Interviewer: The target is an ArnR1-like winged helix-turn-helix domain-containing protein from Treponema, possibly just one domain of it.

Its sequence is: MTIADFVNEIMELFIKSASRPDDVLLVRDIFNKFSISQGSEKHLNFIKAVETLKSQGYISIEKRAAGLECLVLTTKGFESIKKVKRILCRSKIL

The starting 88-residue minibinder is: MKIREDDERIRRLREEMEELLRDFEEEVEKAKSNNEVLEERFIARFIVSQLRKYYEDSNNPRVKRMFRKVSKMLEEKAERVLRRREKQ

Backbone model:
Amino acid sequence: MTIADFVNEIMELFIKSASRPDDVLLVRDIFNKFSISQGSEKHLNFIKAVETLKSQGYISIEKRAAGLECLVLTTKGFESIKKVKRILCRSKIL
Amino acid sequence: MKIREDDERIRRLREEMEELLRDFEEEVEKAKSNNEVLEERFIARFIVSQLRKYYEDSNNPRVKRMFRKVSKMLEEKAERVLRRREKQ
Repeated sequence: MTIADFVNEIMELFIKSASRPDDVLLVRDIFNKFSISQGSEKHLNFIKAVETLKSQGYISIEKRAAGLECLVLTTKGFESIKKVKRILCRSKIL
Repeated sequence: MKIREDDERIRRLREEMEELLRDFEEEVEKAKSNNEVLEERFIARFIVSQLRKYYEDSNNPRVKRMFRKVSKMLEEKAERVLRRREKQ
């Protein structure tokens, strides 16, 4: 999986979960879903994808209960997802 | 792959790509800042990714060429608008 693949897969996960602002994805669940091993090339590409999404304002990162790392959907991220959904529904993909 | 029997799938994909390009070009021309152009580019890139999944026929060279073409056209349009705004 490339960096771009992870960017798209992370945003798709937020779409599929019907996420709203401040809803989260657990980093460990993403590691399990994509079989990401600590220190692997996938791991590096995931880190770079998260940094890209964070730097563009679509997500933030925080620790929540029990110190679990989470990707948090921002208001900007949510608005982008809404626009994508409207376009995909018009095209009959979703 | 049957070239003639795939014509309907390829025609539908072409129509989806043409609509995506028209919508993208309209939105980037309406954009009031470089940040809005970059946001439209992010959205267009994501939609292309979803189209690849929906129309995935990994061994069809026509479909692969169509995705390379649409991606190139989106990037070139965004670059032209960003460059034009730098001159203003």

How does it sit?

Designer: Binder helix 2 supplies most contacts. Its F42, I43, F46 and I47 rest on a largely nonpolar patch that includes target M11, Y58, V84 and I87. Around them, binder E39 and K53 form salt bridges, while helix 1 reaches target R90 and S91. All structures and binding effects here are computed, not measured.

Interviewer: What does the first trial, D23E, do?

Designer: Predicted affinity decreases. Binder D23 in helix 1 pairs with target R90, whereas the longer glutamate pairs with target R86. The pose shifts and binder E19 also loses R90, suggesting that reach matters as well as charge.

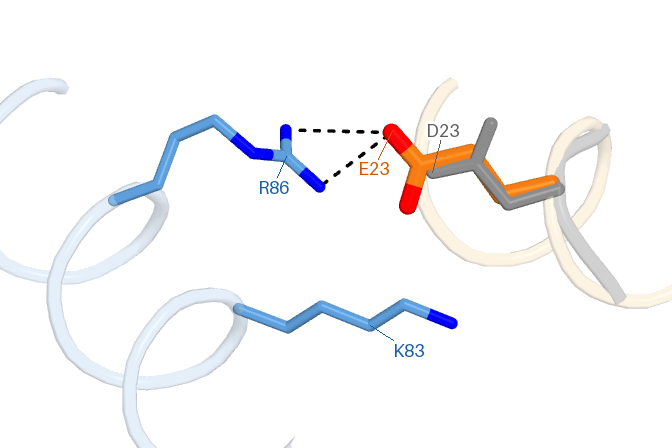
D23E near target K83 and R86, with the old binder overlaid on the new pose, the old side chain gray, the new one orange and target residues blue. Only one of the repeated predictions is pictured each time, with dashes for its possible hydrogen bonds; the text goes by what most predictions agree on, which may be fewer bonds.

Interviewer: And K53V, in helix 2?

Designer: It lowers predicted affinity. The lysine bridges to target E9 and E12, while the valine variant has no reliable pose. A short, neutral side chain cannot make those bridges.

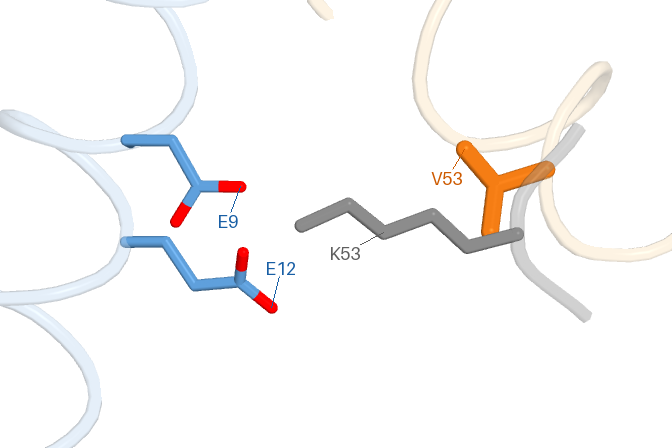
K53V beside target E9 and E12.

Interviewer: What about K53R?

Designer: Predicted affinity decreases here too. Arginine keeps both bridges, so the contacts don't explain the drop, and positive charge alone seems insufficient.

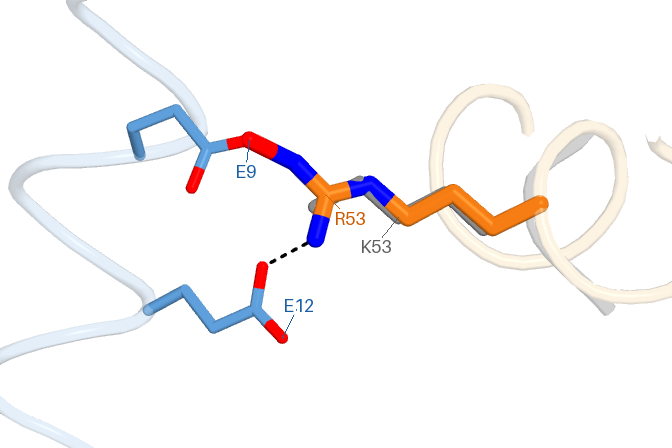
K53R with target E9 and E12.

Interviewer: How does E27Y fare?

Designer: Predicted affinity falls. This helix 1 glutamate only grazes target K83, and with tyrosine the binder cannot be placed confidently. Lost charge attraction or added bulk could be responsible.

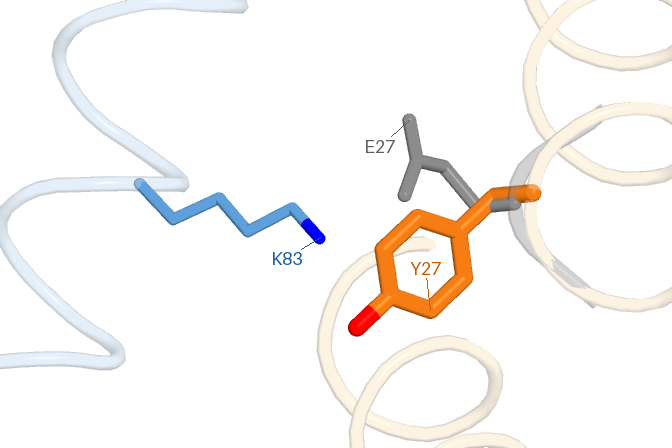
E27Y near target K83, overlaid on the earlier pose.

Interviewer: What happens with E16I?

Designer: Predicted affinity holds about steady. In helix 1, isoleucine gives up glutamate's hydrogen bond to target S91 but lies against both S91 and I93. Binder D23 loses its salt bridge, so gains and losses may cancel. The starting design remains the current lead.

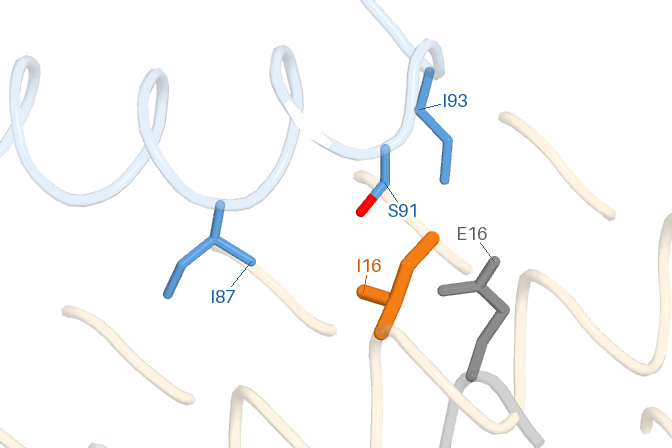
E16I with target I87, S91 and I93.

Interviewer: And I47V?

Designer: Predicted affinity increases, making this the current lead. Valine is one carbon smaller and touches the same target residues, V84 and I87. It may fit more comfortably, though the contacts show no clear reason.

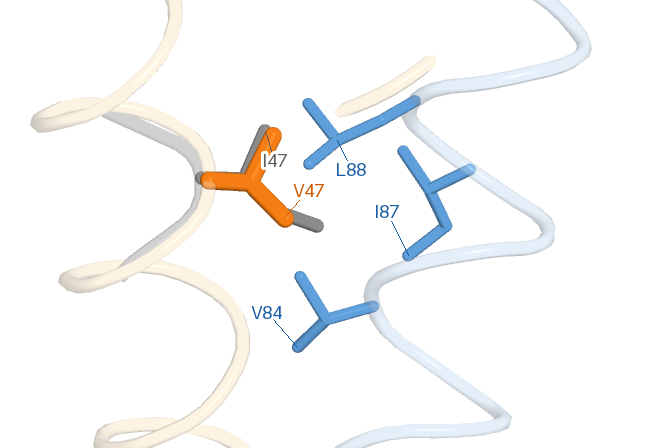
I47V against target V84, I87 and L88.

Interviewer: What does F46Y do on that background?

Designer: Predicted affinity decreases sharply. The phenylalanine sits mid-interface against target N8, M11, E12, I15 and V84. Tyrosine keeps all but E12, and its hydroxyl may be hard to accommodate in this largely nonpolar spot.

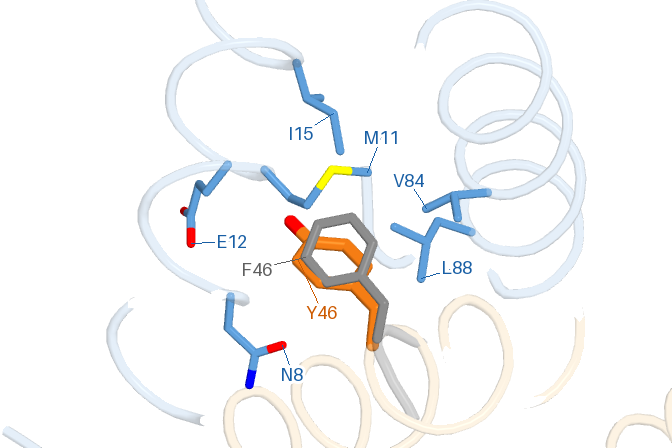
F46Y among target N8, M11, E12, I15 and V84.

Interviewer: How do E16D and F46L do together?

Designer: They bring a large increase in predicted affinity, and both join I47V in the current lead. Aspartate pulls back from target S91. Leucine keeps target N8, M11 and V84 but leaves E12 and I15, while binder Q50 and K53 now rest against E12. The smaller side chain may let its neighbors settle closer, but this trial cannot separate the two mutations.

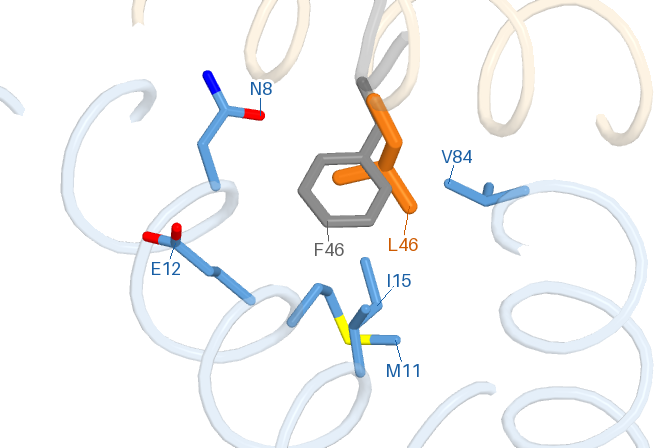
F46L among target N8, M11, E12, I15 and V84.

Interviewer: What about I43L?

Designer: Predicted affinity drops steeply. This helix 2 isoleucine contacts target S80, K83 and V84, and leucine misses V84. The two are the same size, so where the side chain branches probably matters.

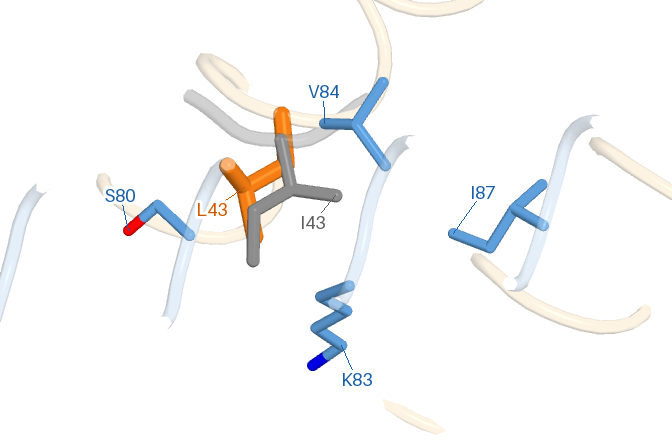
I43L beside target S80, K83 and V84.

Interviewer: And next door, F42L?

Designer: The result is a large decrease in predicted affinity. The ring reaches target M11, L53, Y58 and S80, while leucine keeps only M11 and Y58. The pose moves, and despite new helix 1 contacts, binder E19 and E39 lose their salt bridges. The ring appears to anchor this end of the helix.

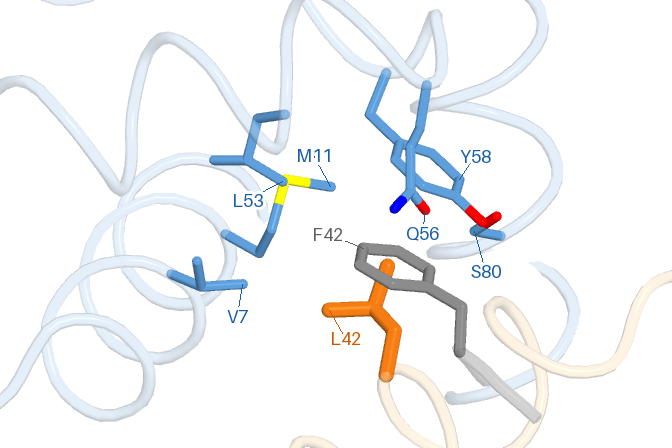
F42L with target M11, L53, Y58 and S80.

Interviewer: What comes of D16E with V47A?

Designer: Predicted affinity is essentially unchanged, so neither is kept. Glutamate regains contact with target S91, while alanine only skims target V84, I87 and L88. Either both changes are mild or they offset each other.

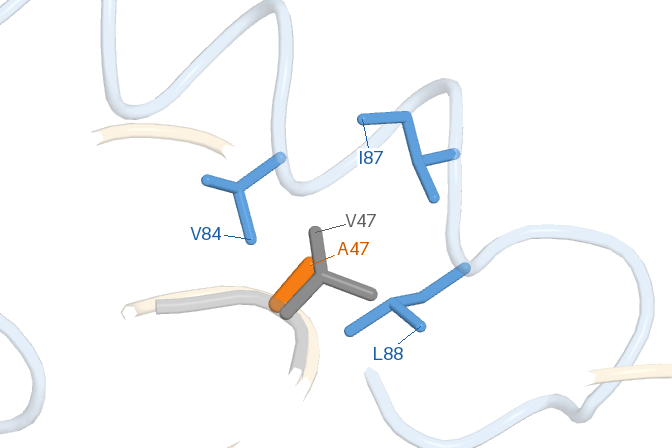
V47A facing target V84, I87 and L88.

Interviewer: And V47I with S49H?

Designer: There is little change in predicted affinity. Isoleucine touches the same target residues as valine. Histidine stays against target N8 and adds a hydrogen bond to target E9. Since valine was favored earlier, restoring isoleucine could mask a benefit, but that is untested. The current lead stands.

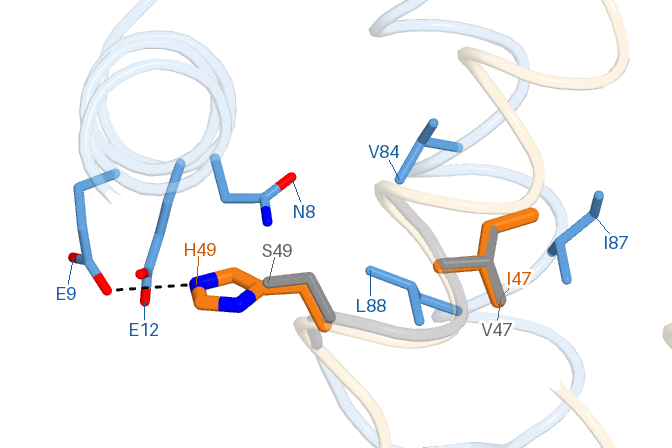
V47I and S49H with target N8, E9, V84 and I87.

Interviewer: How about D16M with S49G?

Designer: Predicted affinity stays level, and the pair is set aside. Methionine lies against target S91 and I93, which aspartate hardly reaches. Glycine gives up most of serine's contact with target N8 and tends to weaken helices, possibly cancelling a gain.

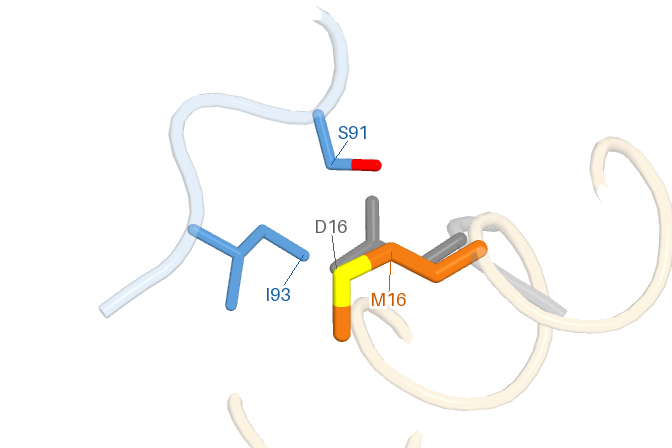
D16M beside target S91 and I93.

Interviewer: What do E39I and L51N do?

Designer: Predicted affinity decreases greatly, and no dependable pose emerges. Binder E39 had a salt bridge with target K76, and binder L51 lay against target I93. The pair removes a charge at one end of the helix 2 interface and nonpolar surface at the other, and either could be the cause.

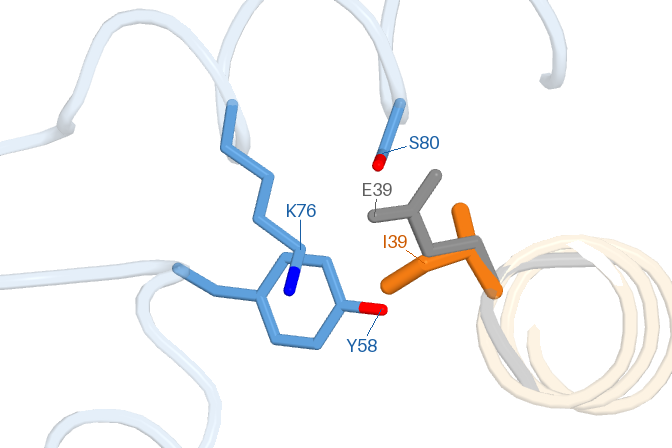
E39I near target Y58, K76 and S80, overlaid on the earlier pose.

Interviewer: And D16I alone?

Designer: Predicted affinity increases, and the mutation enters the current lead. Isoleucine makes real contact with target S91 and I93, and its nonpolar surface plausibly suits I93 better than a charge does. It made no clear difference earlier, but then it replaced glutamate, in a binder still carrying F46 and I47.

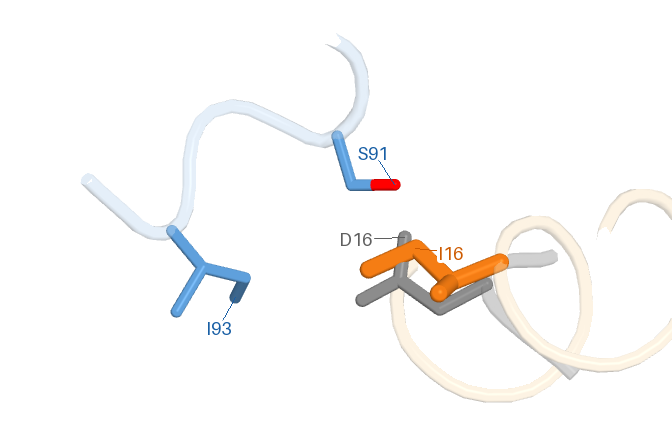
D16I against target S91 and I93.

Interviewer: What about Q50Y with R68E?

Designer: Predicted affinity hardly moves, so the current lead stays. Tyrosine keeps glutamine's contacts with target E12 and L88, and trades target I15 for I93 and L94. Binder position 68, in helix 3, has no lasting target contact with either charge.

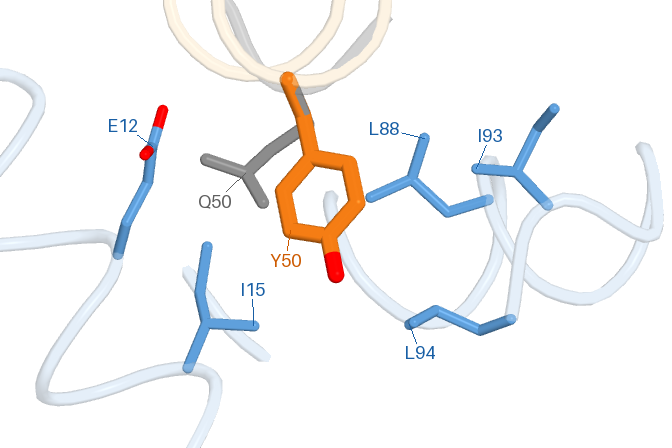
Q50Y among target E12, I15, L88, I93 and L94.

Interviewer: And N35Q?

Designer: It leaves predicted affinity about the same and is not kept. The asparagine in helix 2 has no stable partner, and glutamine merely brushes target K76, probably too lightly to matter.

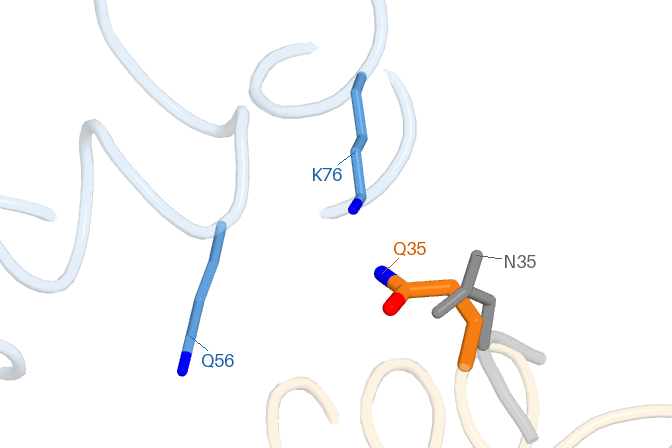
N35Q near target Q56 and K76.

Interviewer: Which design comes out best overall?

Designer: The one carrying E16I, F46L and I47V relative to the start. Its modelled interface is confident, and its predicted affinity is far higher.

Its sequence is: MKIREDDERIRRLREIMEELLRDFEEEVEKAKSNNEVLEERFIARLVVSQLRKYYEDSNNPRVKRMFRKVSKMLEEKAERVLRRREKQ

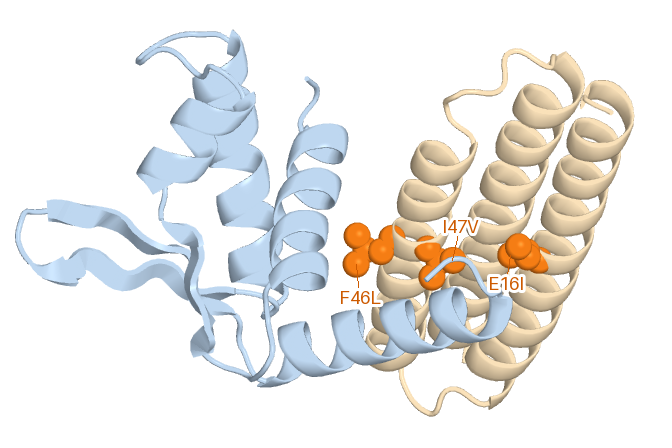
The final complex, with the target pale blue, the binder pale orange and side chains that differ from the start as orange spheres.

Interviewer: So what does this target want from a binder?

Designer: The predictions favor a carefully shaped nonpolar face on binder helix 2. That means an aromatic ring at 42 against target M11, L53 and Y58, isoleucine at 43 by target S80 and K83, and a compact valine at 47 on target V84 and I87. Leucine suits binder position 46, though it arrived with another mutation. Binder I16, L51 and Y54 cover target I93.

Around that core, they favor keeping binder K53 for target E9 and E12, binder E19 and D23 for target R90, and probably binder E39 for target K76. They disfavor tyrosine at binder positions 27 and 46, leucine at 42 or 43, and valine at 53. Even D23E and K53R, which preserve charge, lower predicted affinity, so similar chemistry is no guarantee of a similar fit.